Designing a nanobody against an MqsR family toxin

The target is a toxin of the MqsR family, from a type II toxin-antitoxin system of a Hydrogenedentes bacterium.

Target sequence: MEKRRAHYDLARAKHLIRQGAFRVTTVALSCARRDFAITDARRIAEIVLTLSSTQLHKSMTTIADPRVWQDVYHGNVYGIDAYIKIQIANETTVIISFKELEHD

Starting nanobody: QVQLVESGGGLVQVGGSLRLSCVVSGSISSDYILGWYRQAPGKRREMVADIGSSGYPIYAGSVKGRFTISRDNAKKTSYLQMNNVKPEDTGVYYCRLLAGRDYWGQGTQVTVSS

Structure prediction before any mutation:
Amino acid sequence: MEKRRAHYDLARAKHLIRQGAFRVTTVALSCARRDFAITDARRIAEIVLTLSSTQLHKSMTTIADPRVWQDVYHGNVYGIDAYIKIQIANETTVIISFKELEHD
Amino acid sequence: QVQLVESGGGLVQVGGSLRLSCVVSGSISSDYILGWYRQAPGKRREMVADIGSSGYPIYAGSVKGRFTISRDNAKKTSYLQMNNVKPEDTGVYYCRLLAGRDYWGQGTQVTVSS
């Protein structure tokens, strides 16, 4: 399922990051290295702190559990358009995707 | 309107030290990342160091242990302390700010002489 508005409050997601309550998935780390030469999970989380709510693209449910929502932002990182997907789970901001935006 | 003004560039002898500064003017409502990049003639612009809003720095391997990035959030200023400089450190040094988009300074020349 998809919707054109955030499921999670971006300000709350950022607050959790500032408190150290964040996690970057293995896939997001791999893609950040591949596409942006970023290998540090803290730097990835700090880039999320630079996002604006106006950069939201969509929210979508996961394939594995359609009750779980994830918010997709389109950012610009080092001059490259970026696909950044986050959720809040267990009082923790989880950065699910961090990769170059594909323009199709 | 966000502007970045670099200062502190110039000539420095091999093994010497130089401190670069970048002052941010204008209003930024989000957290931002401050960084320093450099470009030698005929080469691509490369990351030297950057520092997030929490004060956590990241360095390129070629400068780690010799350069130190810091920031003063009250002054909206980034500093790059360059110690034990080498000829390969010669280039134009650019201040960079990421706050939803990239902002760049005009650059300051650093020339390392033997």
């Amino acid at each position: 399922m998809e919707k054109r508005r955030a499921h999670y409050d971006l300000a709350r997601a950022k607050h959790l990051i500032r408190q150290g309550a964040f996690r970057v998935t293995t896939v997001a780390l791999s893609c950040a290295r591949r596409d942006f030469a970023i290998t540090d999970a803290r730097r990835i989380a700090e880039i999320v702190l630079t996002l604006s709510s106006t950069q939201l693209h969509k929210s979508m449910t996961t394939i594995a559990d359609p009750r779980v929502w994830q918010d997709v932002y389109h950012g610009n990182v080092y001059g490259i358009d970026a696909y950044i997907k986050i959720q809040i789970a267990n009082e923790t901001t989880v950065i699910i995707s961090f990769k170059e935006l594909e323009h199709d | 309107q966000v502007q970045l003004v670099e200062s502190g560039g110039g000539l420095v002898q091999v093994g010497g030290s130089l401190r670069l500064s970048c002052v941010v003017s204008g209003s930024i409502s989000s957290d931002y990342i401050l960084g320093w990049y450099r470009q030698a003639p005929g080469k691509r612009r490369e990351m030297v160091a950057d520092i997030g809003s929490s004060g956590y720095p990241i360095y390129a391997g070629s400068v780690k242990g010799r350069f130190t990035i810091s920031r003063d959030n009250a002054k909206k200023t980034s500093y790059l302390q360059m110690n034990n400089v080498k000829p390969e450190d010669t280039g134009v040094y650019y201040c960079r700010l990421l706050a939803g988009r990239d902002y760049w300074g005009q650059g300051t020349q650093v020339t390392v002489s033997s």

The target's site includes helical residues R18, R42, R43, E46, I47, L49, T50 and Q55, strand residues N76 and V77, and loop residues D40, Y78 and G79. Numbering is sequential along each chain, not by an antibody scheme. All structures and binding changes here are computed, not measured. Each step tests one swap in the binder against the running best.

Step 1. Problem: S53 in CDR2 grazes the target's E46 and L49. Would discarding S53->D mean missing a better binder? Solution: No, predicted binding declines. The variant has no reliable pose, perhaps because the new negative charge repels the target's E46.

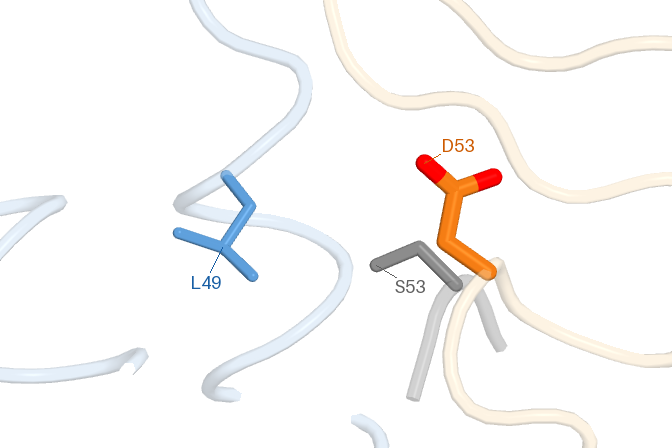
S53->D near the target's L49, with the old side chain gray, the new one orange and target residues blue. Only one of the repeated predictions is pictured each time, with dashes for its possible hydrogen bonds; only those that persist from model to model count as bonds in the text.

Step 2. Problem: P57 in CDR2 makes no lasting contact with the target. What happens to affinity with P57->A? Solution: Predicted affinity rises, and A57 joins the running best. Alanine only brushes the target's R43. Elsewhere, binder S30 and Y37 now rest against target T50 and Y78, and binder S54 hydrogen-bonds to target R42, though binder D50 loses its bond to Y78. Removing the rigid proline may let the loop settle better.

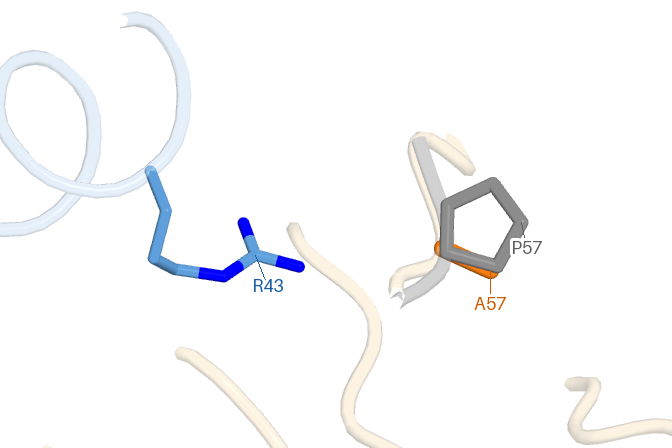
P57->A beside the target's R43.

Step 3. Problem: D50 in CDR2 lies against the target's R43 and forms a salt bridge with it. Does D50->Y weaken or strengthen binding? Solution: It greatly weakens predicted binding, leaving no trustworthy pose. Tyrosine gives up the charge pairing and probably crowds the interface.

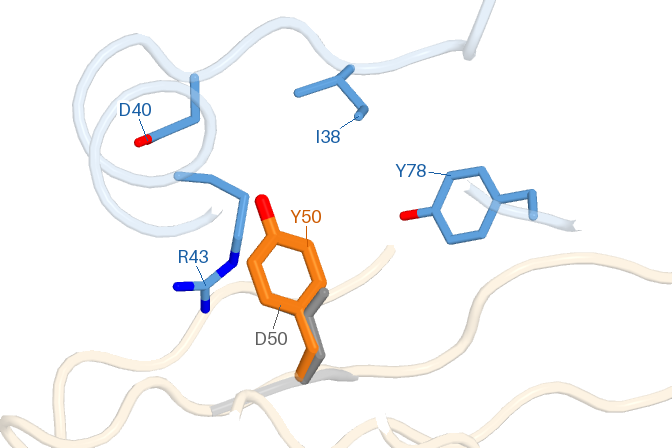
D50->Y laid onto the earlier pose, with the target's I38, D40, R43 and Y78.

Step 4. Problem: A99 in CDR3 lightly touches the target's T50. Would leaving out A99->K cost us a better binder? Solution: No, predicted binding falls steeply. No convincing pose emerges, and a long, charged side chain may simply not fit here.

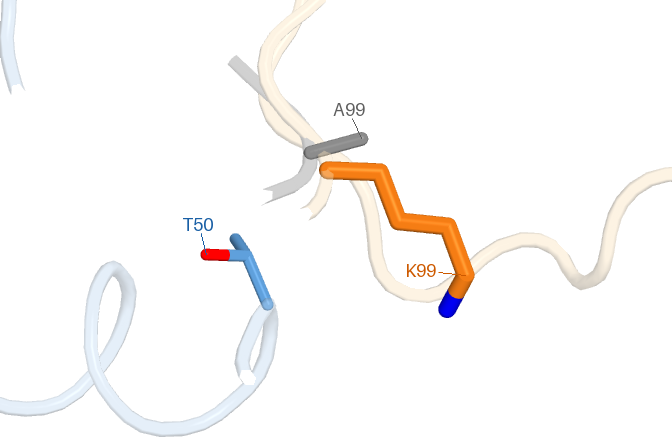
A99->K near the target's T50.

Step 5. Problem: G52 in CDR2 just reaches the target's R43 and E46. How does affinity respond to G52->L? Solution: Predicted affinity drops sharply. Leucine presses against both residues, but binder S54 loses its hydrogen bond to target R42, and binder Y56 and I58 lose packing on target E46 and D40. The added bulk seems to push its neighbors out of place.

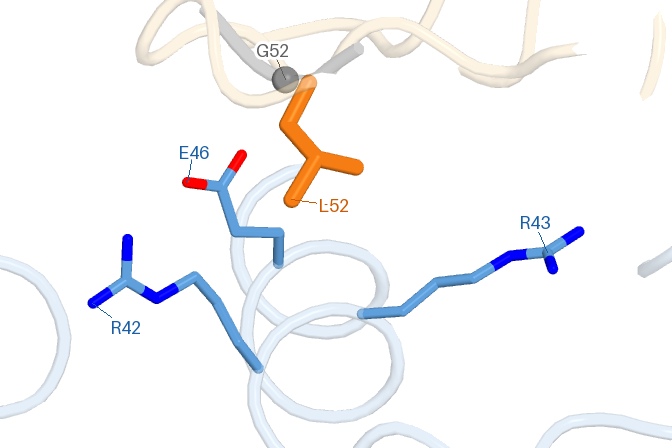
G52->L with the target's R42, R43 and E46.

Step 6. Problem: Y32 in CDR1 skims the target's T50. Does Y32->M loosen or tighten binding? Solution: It loosens binding in the model. Methionine makes no stable target contact, binder S30 leaves target T50, and binder G100 loses its backbone hydrogen bond with target N76. The ring may help by bracing the binder's own loops.

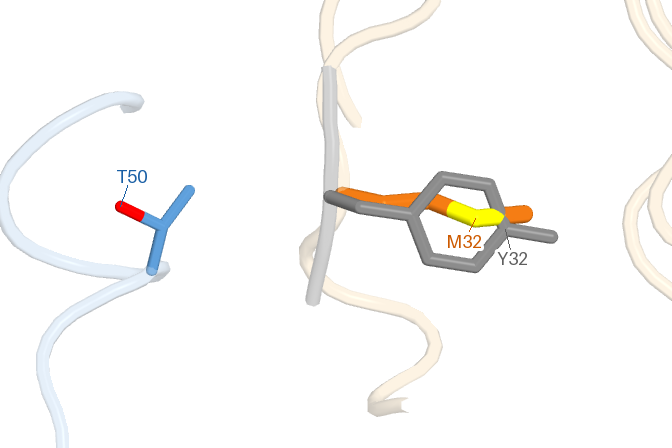
Y32->M near the target's T50.

Step 7. Problem: D102 in CDR3 hydrogen-bonds to the backbone of the target's Y78 and G79 and leans on Y78. Would skipping D102->F mean passing over a better binder? Solution: No, computed binding is much weaker. Phenylalanine lies against both residues, but its side chain cannot make those bonds, which likely explains the decline. Binder Y37, I58 and G100 also lose contacts with target Y78, D40 and N76, respectively.

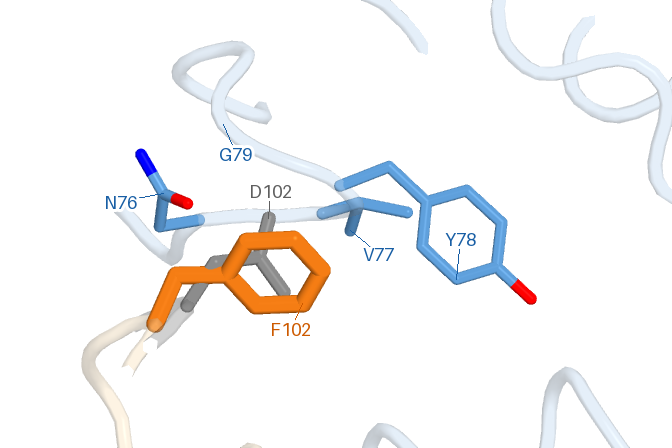
D102->F with the target's N76, V77, Y78 and G79.

Step 8. Problem: I58 in CDR2 sits against the target's D40 and R43. What does I58->H do to affinity? Solution: Predicted affinity falls. Histidine stays on R43 and hydrogen-bonds to D40, but binder Y56 loses its hold on D40, and binder S54 its bond to target R42. The new bond apparently cannot make up for those that a nonpolar side chain supported.

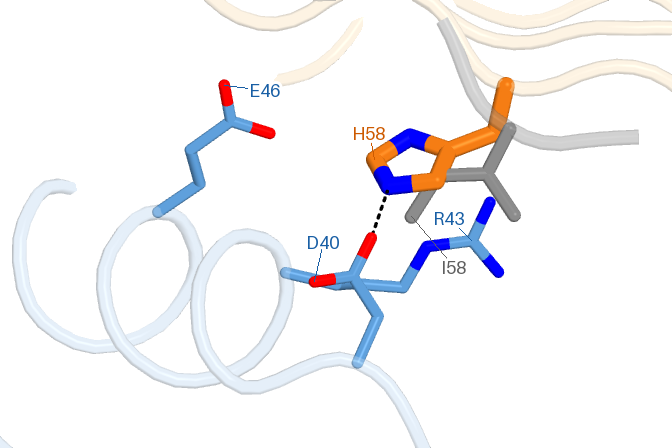
I58->H with the target's D40, R43 and E46.

Step 9. Problem: Y56 in CDR2 hydrogen-bonds to the target's D40, covers D40, R42 and E46, and bonds through its backbone to R43. Does Y56->K weaken or strengthen binding? Solution: It weakens predicted binding. Lysine keeps only the R42 packing and the backbone bond, while binder S54 and G100 lose bonds to target R42 and N76. Tyrosine's broad ring and hydroxyl are probably what is missed.

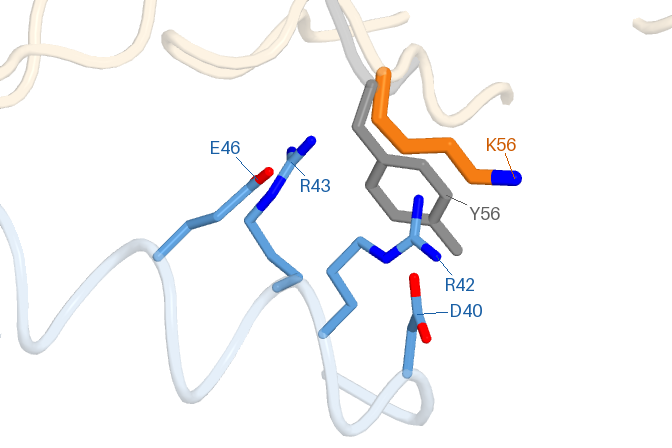
Y56->K with the target's D40, R42, R43 and E46.

Step 10. Problem: The running best still has I58 against the target's D40 and R43. Would dropping I58->S mean missing a better binder? Solution: No, modelled binding declines severely, with no dependable pose. Together with histidine, serine suggests that this position needs nonpolar bulk.

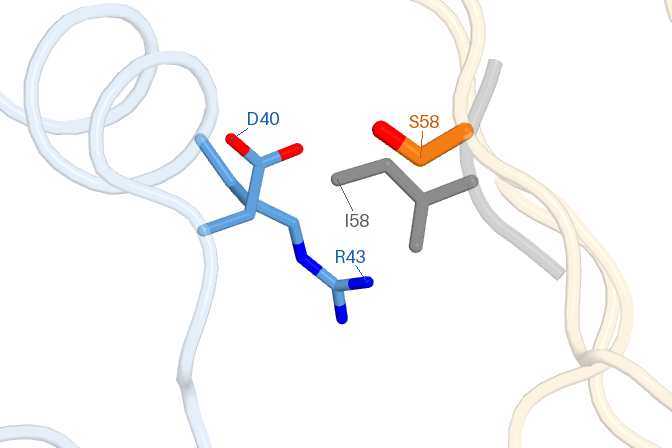
I58->S with the target's D40 and R43.

Step 11. Problem: G100 in CDR3 uses its backbone to hydrogen-bond with the target's T50, Q55 and N76. What happens to affinity with G100->L? Solution: Predicted affinity plunges, and the variant cannot be placed with confidence. Such a close backbone approach probably leaves no room for leucine, or needs a bend that glycine makes easily.

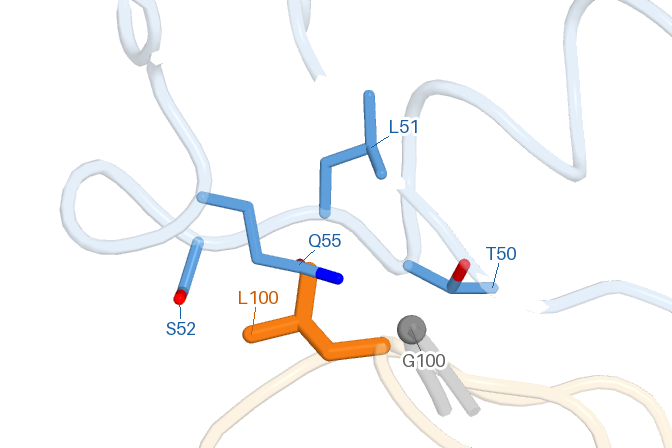
G100->L laid onto the earlier pose, with the target's T50, L51, S52 and Q55.

Step 12. Problem: Y56 spans the target's D40, R42, R43 and E46. Does Y56->V help or hurt binding? Solution: It hurts predicted binding. Like lysine, valine keeps the R42 packing and the backbone bond to R43 but loses D40 and E46. Binder D50 and S54 gain hydrogen bonds to target Y78 and E46, while binder Y37, I58 and L98 lose packing. The likely cause is again the missing ring and hydroxyl, since no charge is added.

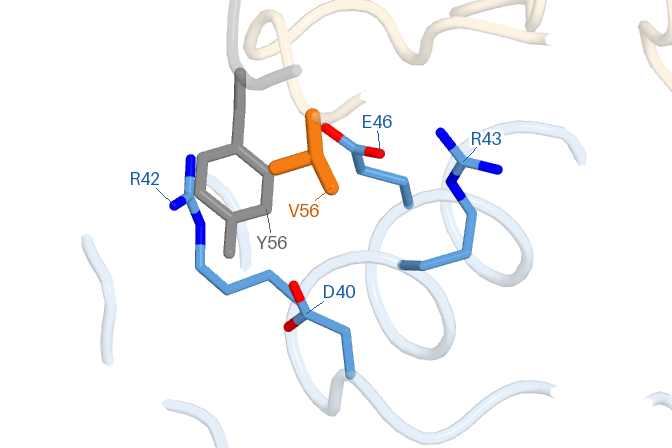
Y56->V with the target's D40, R42, R43 and E46.

Step 13. Problem: G52 makes only glancing contact with the target's R43 and E46. Would setting aside G52->Q cost us a better binder? Solution: No, predicted binding is far weaker, and no clear pose is found. Polar glutamine and nonpolar leucine both fare badly, which points to a lack of space.

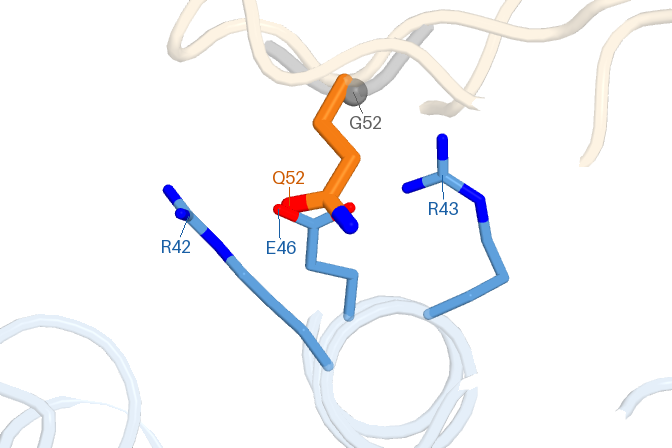
G52->Q laid onto the earlier pose, with the target's R42, R43 and E46.

Step 14. Problem: R96 at the base of CDR3 rests on the target's Y78. How does affinity respond to R96->H? Solution: Predicted affinity holds about steady, so the running best keeps R96. Histidine also rests on Y78, and binder L98 gains contact with target V77. Arginine's charge appears dispensable, though shedding it brings no clear gain.

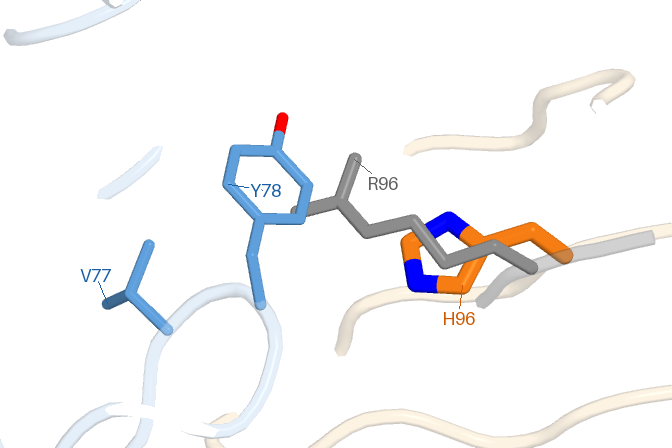
R96->H with the target's V77 and Y78.

Step 15. Problem: L98 in CDR3 nestles against the target's I47. Does L98->I weaken or strengthen binding? Solution: It markedly weakens predicted binding, and no reliable pose remains. Isoleucine is similarly hydrophobic but branches nearer the backbone, so shape probably matters here.

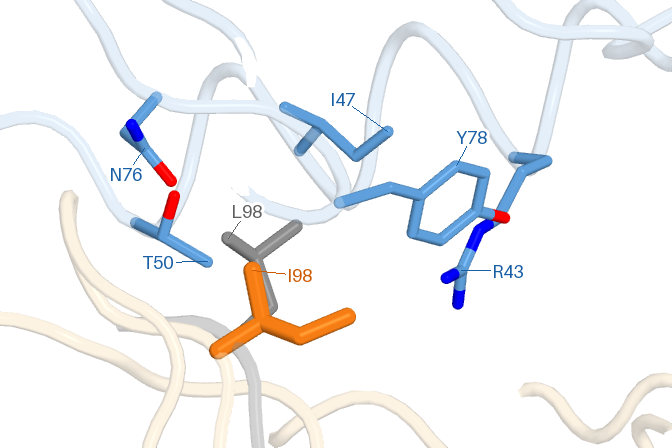
L98->I with the target's R43, I47, T50, N76 and Y78.

Step 16. Problem: L98 still meets the target's I47. Would omitting L98->S mean overlooking a better binder? Solution: No, expected binding declines. Serine leaves I47 and only grazes target T50, while binder Y37 and D102 lose their contacts with target Y78. A small side chain may leave a gap, which seems less costly than isoleucine's awkward shape.

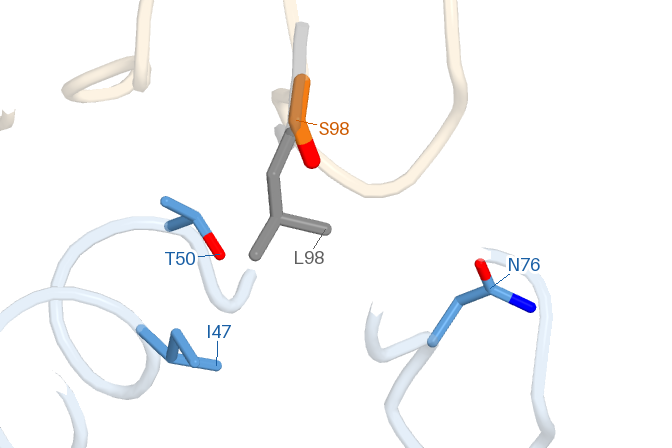
L98->S with the target's I47, T50 and N76.

Step 17. Problem: D102 bonds to the backbone of the target's Y78 and G79 and packs against Y78. What does D102->T do to affinity? Solution: Predicted affinity rises, and T102 is carried forward with A57. Threonine keeps those contacts and adds a hydrogen bond to target N76. Binder D50 regains its bond to Y78, though binder Y37 loses contact with Y78 and binder G100 its backbone bond with N76. Unlike phenylalanine, a compact side chain whose hydroxyl can both donate and accept bonds seems to suit this polar edge.

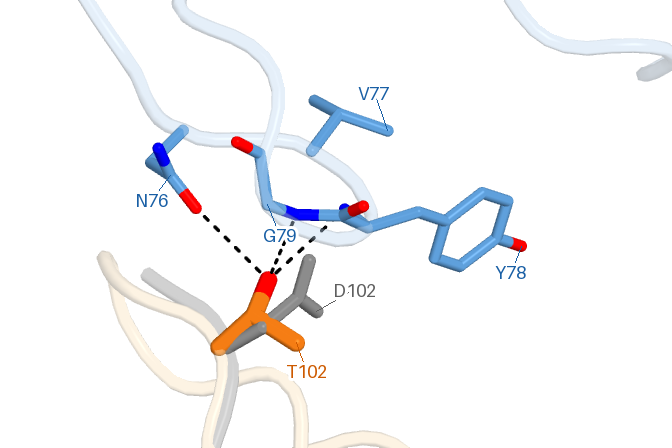
D102->T with the target's N76, V77, Y78 and G79.

Step 18. Problem: R96 still lies on the target's Y78, now with T102 nearby. Does R96->L loosen or tighten binding? Solution: It greatly tightens predicted binding, and L96 joins the running best. Leucine keeps the Y78 contact, and binder Y37 returns to that ring. Binder L98 reaches target V77, binder G100 gains a backbone bond to target T50, and binder I33 loses contact with target R43. Leucine may complete a hydrophobic cluster around Y78 that the more polar arginine and histidine do not, although histidine was tested without T102.

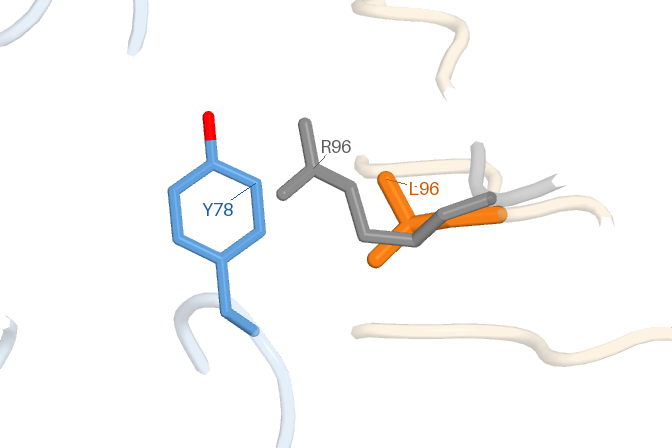
R96->L beside the target's Y78.

The best design overall combines P57->A, D102->T and R96->L. It is predicted to bind far better than the start, with a confidently modelled interface.

Final nanobody: QVQLVESGGGLVQVGGSLRLSCVVSGSISSDYILGWYRQAPGKRREMVADIGSSGYAIYAGSVKGRFTISRDNAKKTSYLQMNNVKPEDTGVYYCLLLAGRTYWGQGTQVTVSS

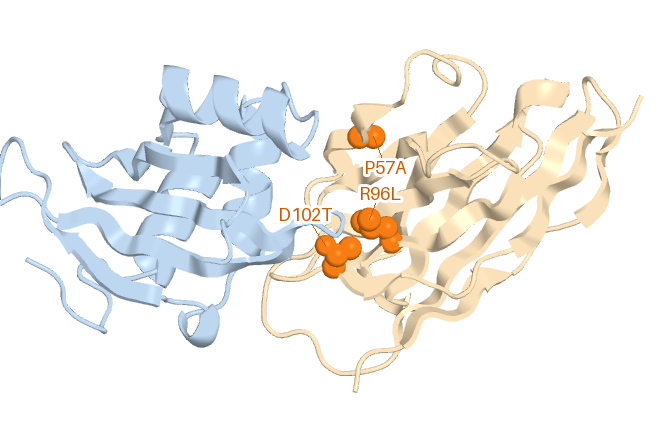
The final complex, with the target pale blue, the binder pale orange and the changed side chains as orange spheres.

What does this target want from a binder? Around the target's I47, V77 and Y78, the predictions favor well-fitted hydrophobic side chains: leucine at binder positions 96 and 98, with framework Y37 and W104 also meeting Y78. Along the target's N76 to G79, they favor a small hydrogen-bonding residue at binder position 102, with threonine the best tried.

At the target's charged patch, the predictions favor binder D50 to pair with R43, Y56 to span D40, R42 and E46, and nonpolar I58 against D40 and R43. Alanine is preferred to proline at binder position 57, and tyrosine to methionine at 32. Binder S30, D31, I33 and S54 also contact the target, D31 through a salt bridge with R18, but none was varied.

The predictions argue against bulk at binder G52, A99 and G100, aspartate at 53, polar replacements at 58, isoleucine or serine at 98, and phenylalanine at 102. A new contact is worth little if it displaces those of its neighbors.